Ranking variants of a minibinder against a DUF86 domain-containing protein

Target, a DUF86 domain-containing protein: MSERGGIEILRDIIESCDRILLFCDGLDYEGFIYDIKTQDAVLRNFEIIGEAVKSISETLKMKYPSIKWKQIAGMRDILIHHYFGVNWDMIWEIIHEDIPDLKEQINGIISDEYPAQDS

Starting binder: GILEELKRSLSGPLVPMTIFTVYQILKGAETEAELRRRFEEALGKFHEETHAQLRRAFEKVLPVFRREMAAR

Structure prediction before any mutation:
């Protein structure tokens, strides 16, 4: 039972998006850029998202080309290899602009591919 | 700098993530030849449909990079 189903991978992405948003809830920009503990927690969840994206089938990725799968996976690789050079201004922008958009897109896939799961 | 030019030149979904990926790969290059090599690496993180936009942005980044190197 080590193999995960497609819907579970997608739900993992949403959970990690939710955790990132939760950790930053109530913070302003200044609070975030000086909060190393929150930064580390956010990075961990970006890693989880990137690994999950790498596990999604190429067939599914081809059905949803508007989602930038390679960018998301590539971001994880950059964060792991360049941790001390990370531009936290840009991470803050990603948290507030890209993360909600990604979450919406993944929810759309779940609705399309697994209808009536939540009904 | 090159970050500002990337922000000016790129648009579309996940723009902050796109700018982040490209900038993090390009920063720290000390020569134009190295910058060009790093740009080709950055293209590998994107589908081909994005490459034309990225190449156009890079054309605008090069003169900014050259000015920054000359000023140092």
């Amino acid at each position: 039972m080590s193999e995960r189903g497609g819907i579970e991978i997608l739900r993992d992405i949403i959970e990690s998006c939710d955790r990132i948003l939760l950790f930053c809830d109530g913070l302003d920009y200044e609070g975030f850029i000086y909060d190393i503990k929150t930064q580390d927690a956010v990075l961990r969840n970006f890693e989880i998202i990137g690994e999950a994206v790498k596990s999604i089938s190429e067939t599914l990725k081809m059905k949803y080309p508007s989602i930038k799968w390679k960018q998301i996976a590539g971001m994880r690789d950059i964060l792991i290899h360049h941790y001390f050079g990370v531009n936290w201004d840009m991470i803050w922008e990603i948290i507030h602009e890209d993360i909600p958009d990604l979450k919406e897109q993944i929810n759309g896939i779940i609705s399309d591919e697994y209808p009536a799961q939540d009904s | 700098g090159i970050l500002e030019e990337l922000k000016r030149s790129l648009s579309g979904p996940l723009v902050p993530m796109t700018i982040f990926t490209v900038y993090q790969i390009l920063k720290g290059a000390e020569t134009e030849a190295e910058l060009r090599r790093r740009f080709e690496e950055a293209l590998g993180k994107f589908h081909e449909e994005t490459h034309a936009q990225l190449r156009r942005a890079f054309e605008k980044v090069l003169p900014v990079f050259r000015r920054e190197m000359a000023a140092r």

All structures and binding effects described here are computed predictions, not measurements.

Trial 1. With the starting binder as the parent, what does the loop edit F to V at position 46 do? Prediction: the modelled interface is about as good as before, and the parent stays. Valine rests against target Q71 just as phenylalanine does, so this contact seems not to need a ring. Binder H47 gains a backbone hydrogen bond with Q71, while binder T18 loses its bond to that residue.

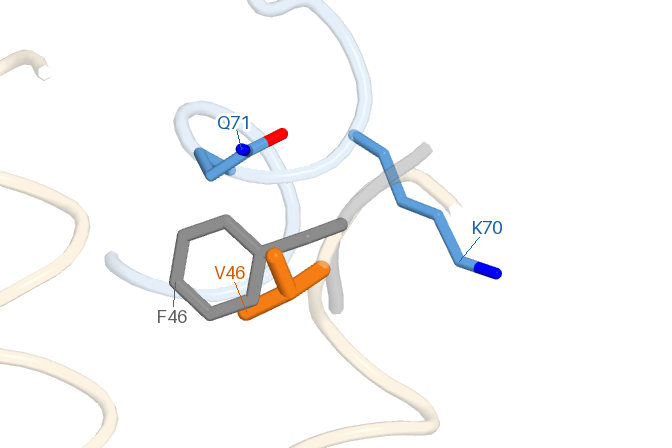
F to V at position 46, with the old side chain gray, the new one orange, and target K70 and Q71 blue. Each close-up shows one of several predicted models, with close polar atoms joined by dashes; the text counts only contacts that most of the models share.

Trial 2. What follows from reversing a charge in the binder's fourth helix, E to R at position 49? Prediction: the modelled interface deteriorates, and the edit is dropped. Binder E49 forms a salt bridge with target K68, whereas the variant cannot be placed reliably. Swapping an attraction for two neighbouring positive charges is a plausible cause.

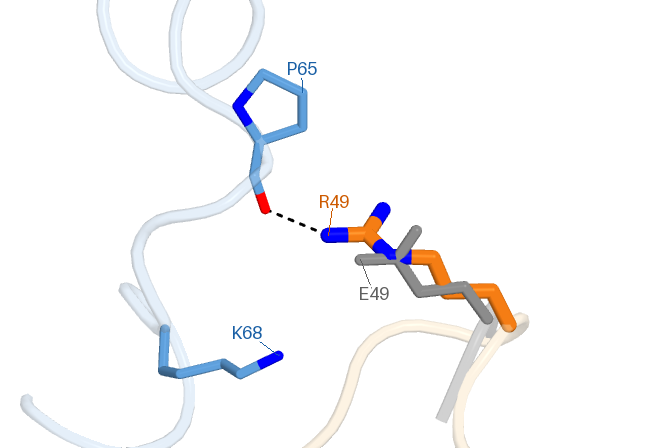
E to R at position 49, with target P65 and K68.

Trial 3. How does K to T at position 7, in the first helix, fare? Prediction: the variant is less likely to bind, by the model, so the parent stands. Binder K7 pairs with target E93, a salt bridge that neutral threonine cannot make. That loss may matter, though the variant's position on the target is uncertain.

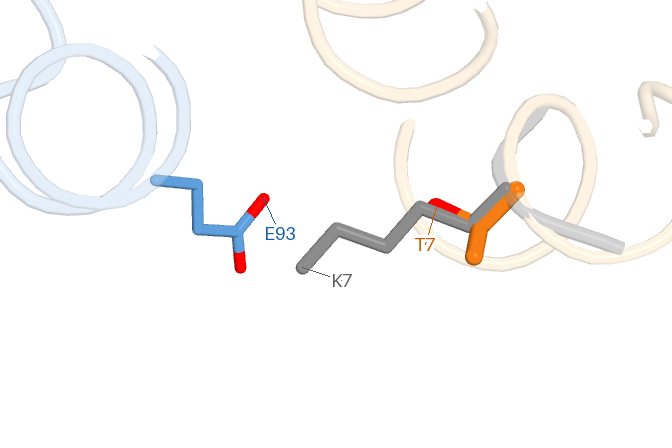
K to T at position 7, overlaid on the parent's pose, with target E93.

Trial 4. What about the loop edit H to E at position 47? Prediction: the modelled interface improves greatly, and this variant becomes the parent. Histidine simply lies against target K70; glutamate touches K68 and K70 and hydrogen bonds to the backbone of W69 and K70. A target helix begins here, and its exposed backbone NH groups probably suit a negative side chain. The gain comes despite other losses, including binder K7's salt bridge.

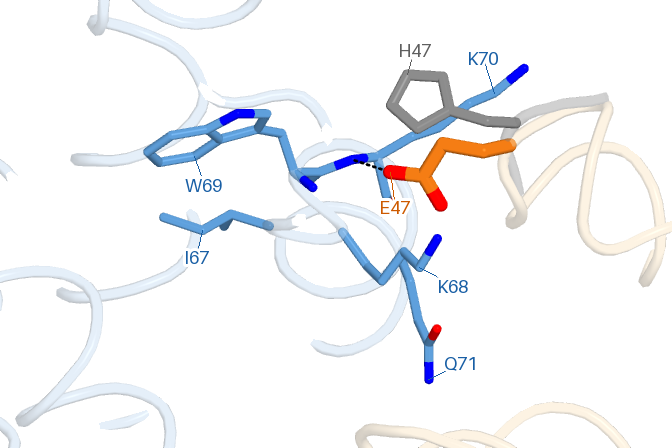
H to E at position 47, with target K68, W69, K70 and Q71.

Trial 5. What happens when the second helix takes both F to I at position 20 and Y to H at position 23? Prediction: binding becomes far less likely, by the model, and neither edit is kept. Isoleucine retains the phenylalanine's contacts with target M90, I91 and I94 but misses M75, I78, L79 and V86. Histidine gives up the tyrosine's contact with M90. Poorer coverage of this hydrophobic surface is the likely cost, though the two effects cannot be separated.

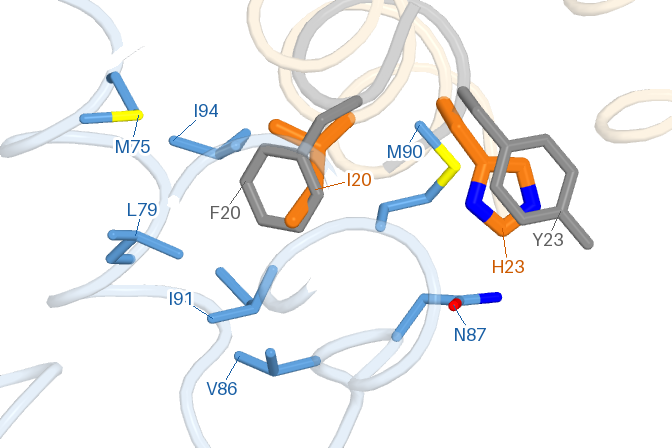
F to I at position 20 and Y to H at position 23, with target M75, L79, V86, M90, I91 and I94.

Trial 6. How does the binder's loop respond to E to L at position 47? Prediction: the modelled interface deteriorates sharply, and glutamate stays. No dependable bound arrangement emerges. Leucine's side chain cannot hydrogen bond to the backbone of target W69 and K70, which may explain the decline.

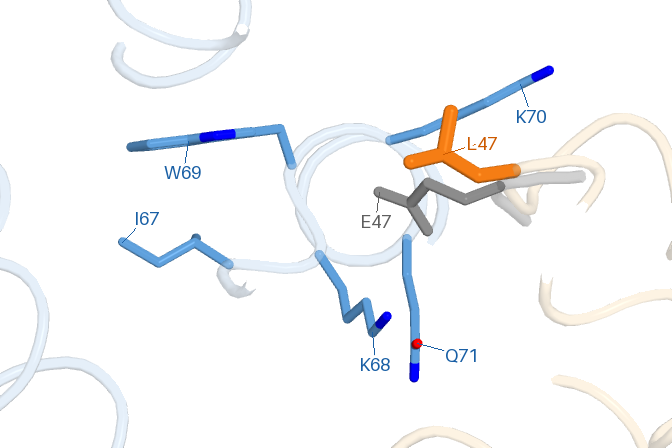
E to L at position 47, overlaid on the parent's pose, with target K68, W69 and K70.

Trial 7. What comes of pairing P to T at position 16 with T to F at position 21, both in the second helix? Prediction: the pair is less likely to bind, by the model, and is set aside. Position 16 loses its packing against target E97 and D98, though it gains a backbone hydrogen bond with D98. Position 21 goes from grazing target M75 and I78 to packing against them, Q71 and G74. Losing proline's fit or accommodating a bulky ring could each be responsible.

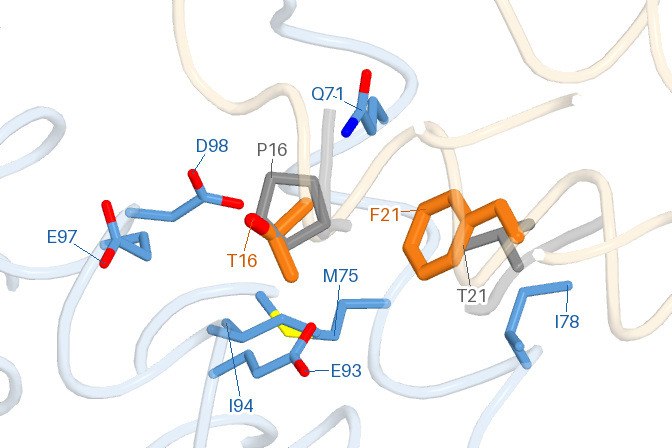
P to T at position 16 and T to F at position 21, with target Q71, M75, I78, E97 and D98.

Trial 8. In the same helix, what does T to K at position 18 bring? Prediction: this variant is far more likely to bind, by the model, and takes over as the parent. A hydrogen bond to target Q71 gives way to packing against it. Nearby, binder P13 meets target K68, and binder L14 shifts from K68 and Q71 to I72. These small rearrangements do not readily explain so large a gain.

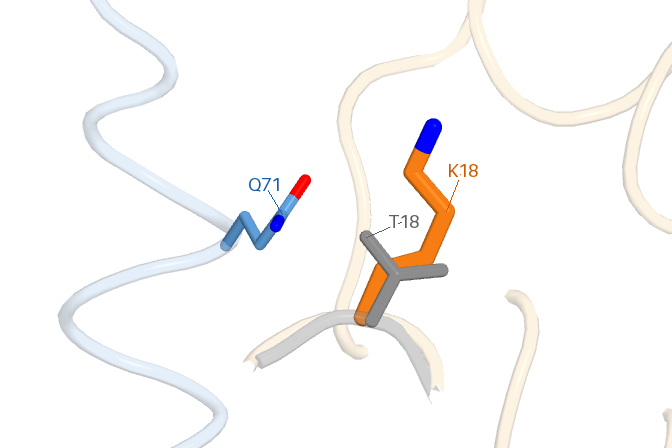
T to K at position 18, with target Q71.

Trial 9. What is the effect of E to Q at position 47? Prediction: the modelled interface deteriorates greatly, leaving the parent in place. The parent's glutamate now bonds to the backbone of target W69, K70 and Q71, while the variant has no trustworthy placement. Glutamine is similar in size but neutral, which suggests that the charge matters.

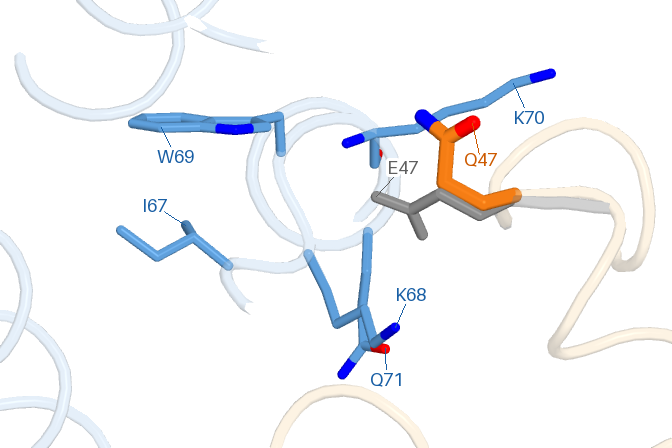
E to Q at position 47, overlaid on the parent's pose, with target W69, K70 and Q71.

Trial 10. And E to W at position 47? Prediction: by the model, the variant is much less likely to bind, and it is discarded. Tryptophan lies against target W69 and K70 but makes none of glutamate's hydrogen bonds to the backbone. Packing alone appears to be a poor substitute.

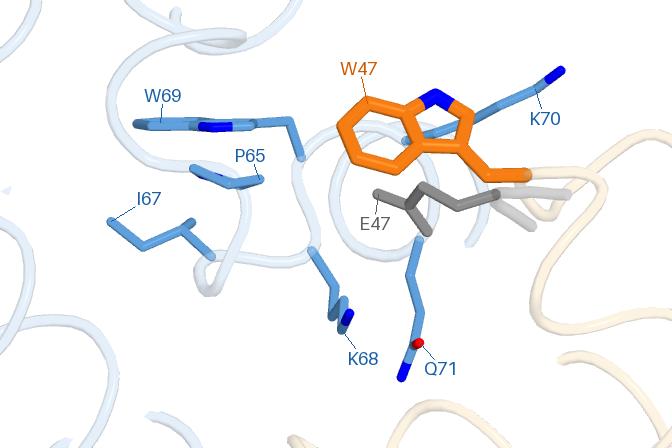
E to W at position 47, with target K68, W69, K70 and Q71.

Trial 11. Where does V to K at position 15, in the second helix, lead? Prediction: the modelled interface holds roughly level, and the parent is retained. Both side chains only brush target D98, so the added charge apparently finds no firm partner.

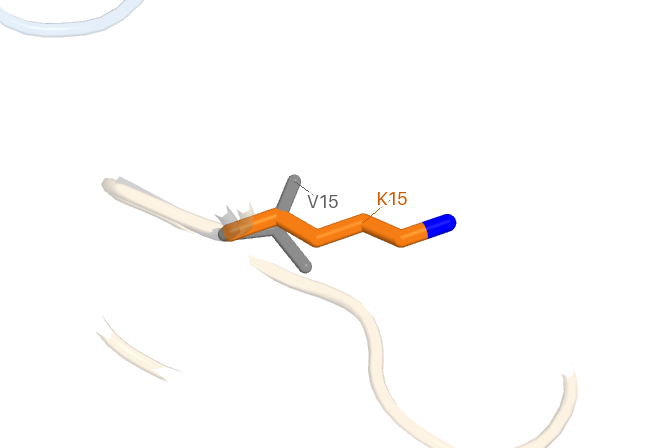
V to K at position 15, with no target residue near enough to draw.

Trial 12. How does K to Q at position 18 turn out? Prediction: the modelled interface deteriorates steeply, so lysine remains. Lysine rests against target Q71, which glutamine hardly reaches. Since lysine outperforms both neutral residues tried here, its reach or its charge may be what counts, although no salt bridge is seen.

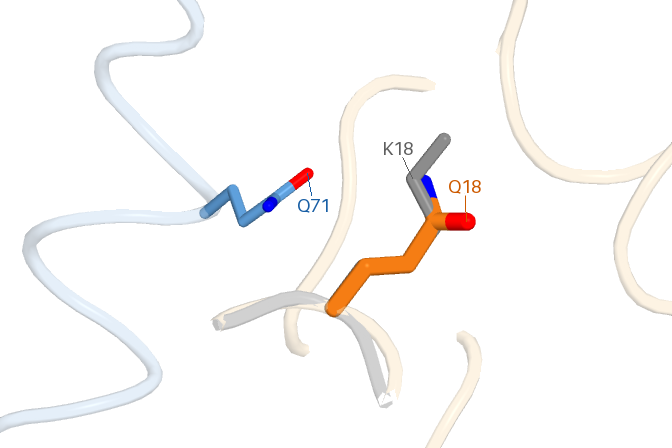
K to Q at position 18, with target Q71.

Trial 13. What results from I to L at position 19, in the second helix, together with the loop edit F to V at position 46? Prediction: binding is less likely, by the model, and both edits are dropped. Position 19 still touches target M90 and position 46 still touches Q71, so the contacts offer no explanation. The valine edit made little difference in trial 1, which casts suspicion on leucine, but that was in another parent.

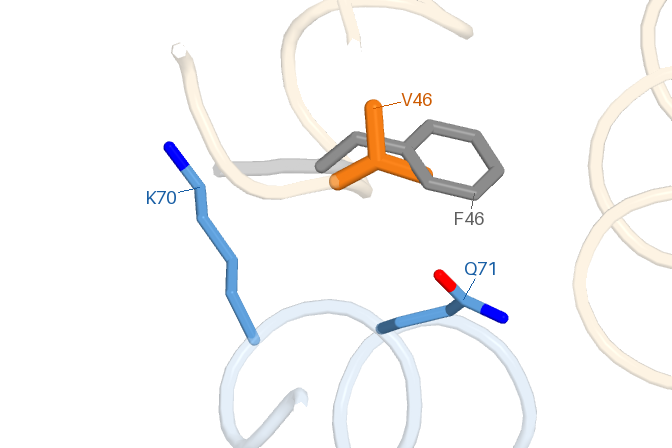
F to V at position 46, with target K70 and Q71.

Trial 14. What does M to F at position 17, in the second helix, do? Prediction: the modelled interface deteriorates severely, and methionine is kept. Phenylalanine preserves the contacts with target M75, I94 and D98 but loses Q71 and I72. Elsewhere, binder Y23 and K45 lose packing contacts while T21 gains one. Flexible methionine probably fits this site in a way a rigid ring cannot.

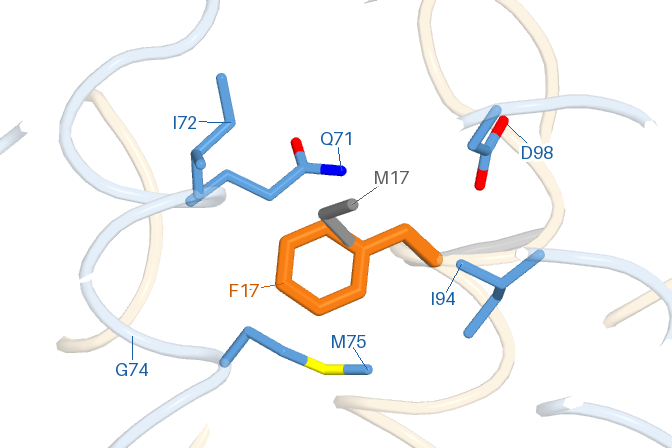
M to F at position 17, with target Q71, I72, M75, I94 and D98.

Trial 15. How does E to D at position 47 compare with the parent? Prediction: it is less likely to bind, by the model, and is not carried forward. Aspartate touches only target K70 and loses the bonds to the backbone, presumably because it is too short. Its negative charge may be why the setback is milder than with leucine, glutamine or tryptophan.

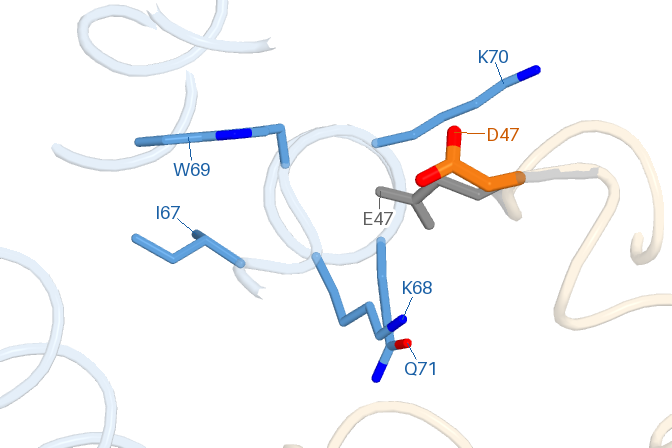
E to D at position 47, with target K68, W69, K70 and Q71.

Trial 16. What happens with T to I at position 21, in the second helix, plus T to D at position 50, in the fourth? Prediction: the modelled interface improves, and both edits are kept. Isoleucine packs against target Q71, G74, M75 and I78, a surface that threonine only skims. Position 50, previously without a lasting contact, forms a salt bridge with target K68. Binder K45 also gains a backbone hydrogen bond with target Q71, while binder K18 loses its contact there. Either edit, or both, could supply the gain.

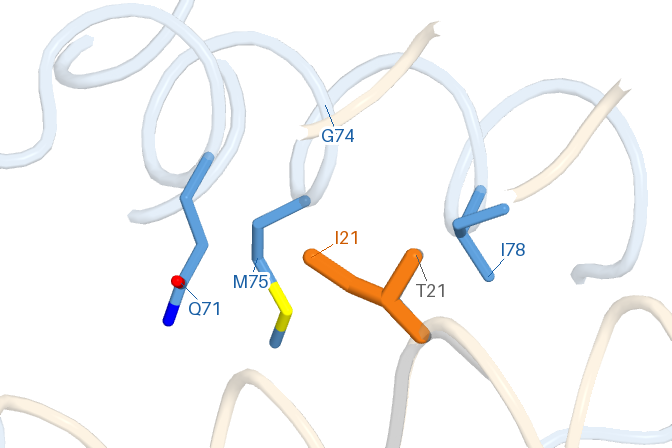
T to I at position 21, with target Q71, G74, M75 and I78.

The best design overall carries the edits of trials 4, 8 and 16, giving it K18, I21, E47 and D50. Its interface is confidently predicted, and by the model it is far more likely to bind than the start.

Final binder: GILEELKRSLSGPLVPMKIFIVYQILKGAETEAELRRRFEEALGKFEEEDHAQLRRAFEKVLPVFRREMAAR

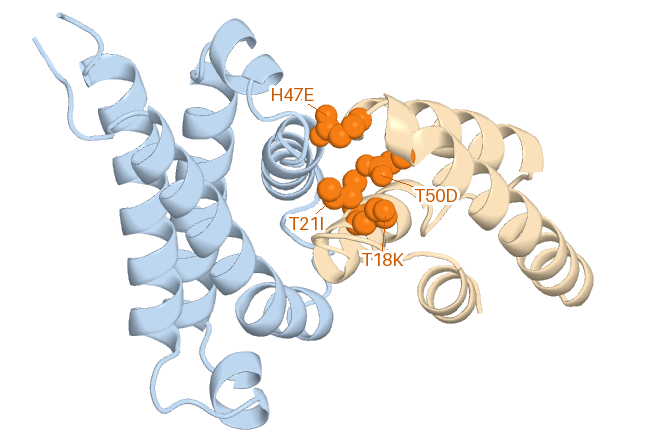
The final complex, with the target pale blue, the binder pale orange, and side chains that differ from the start as orange spheres.

Against this target, the predictions favor a hydrophobic face on the binder's second helix, covering target M75, I78, M90, I94 and their neighbours. That face has flexible methionine at position 17 and, judging from paired edits, proline at 16, isoleucine at 19 and 21, and large aromatic side chains at 20 and 23. Lysine is preferred at 18, for reasons the contacts leave open.

They also favor glutamate at binder position 47, which appears to have both the charge and the length to bond with the backbone of target W69, K70 and Q71. Acidic side chains near target K68, at binder positions 49 and 50, seem to suit it too. The predictions argue against a neutral or shorter residue at 47, arginine at 49, phenylalanine at 17, threonine or glutamine at 18, and shrinking 20 and 23 together. Threonine at 7 is also disfavored, at least in the starting binder.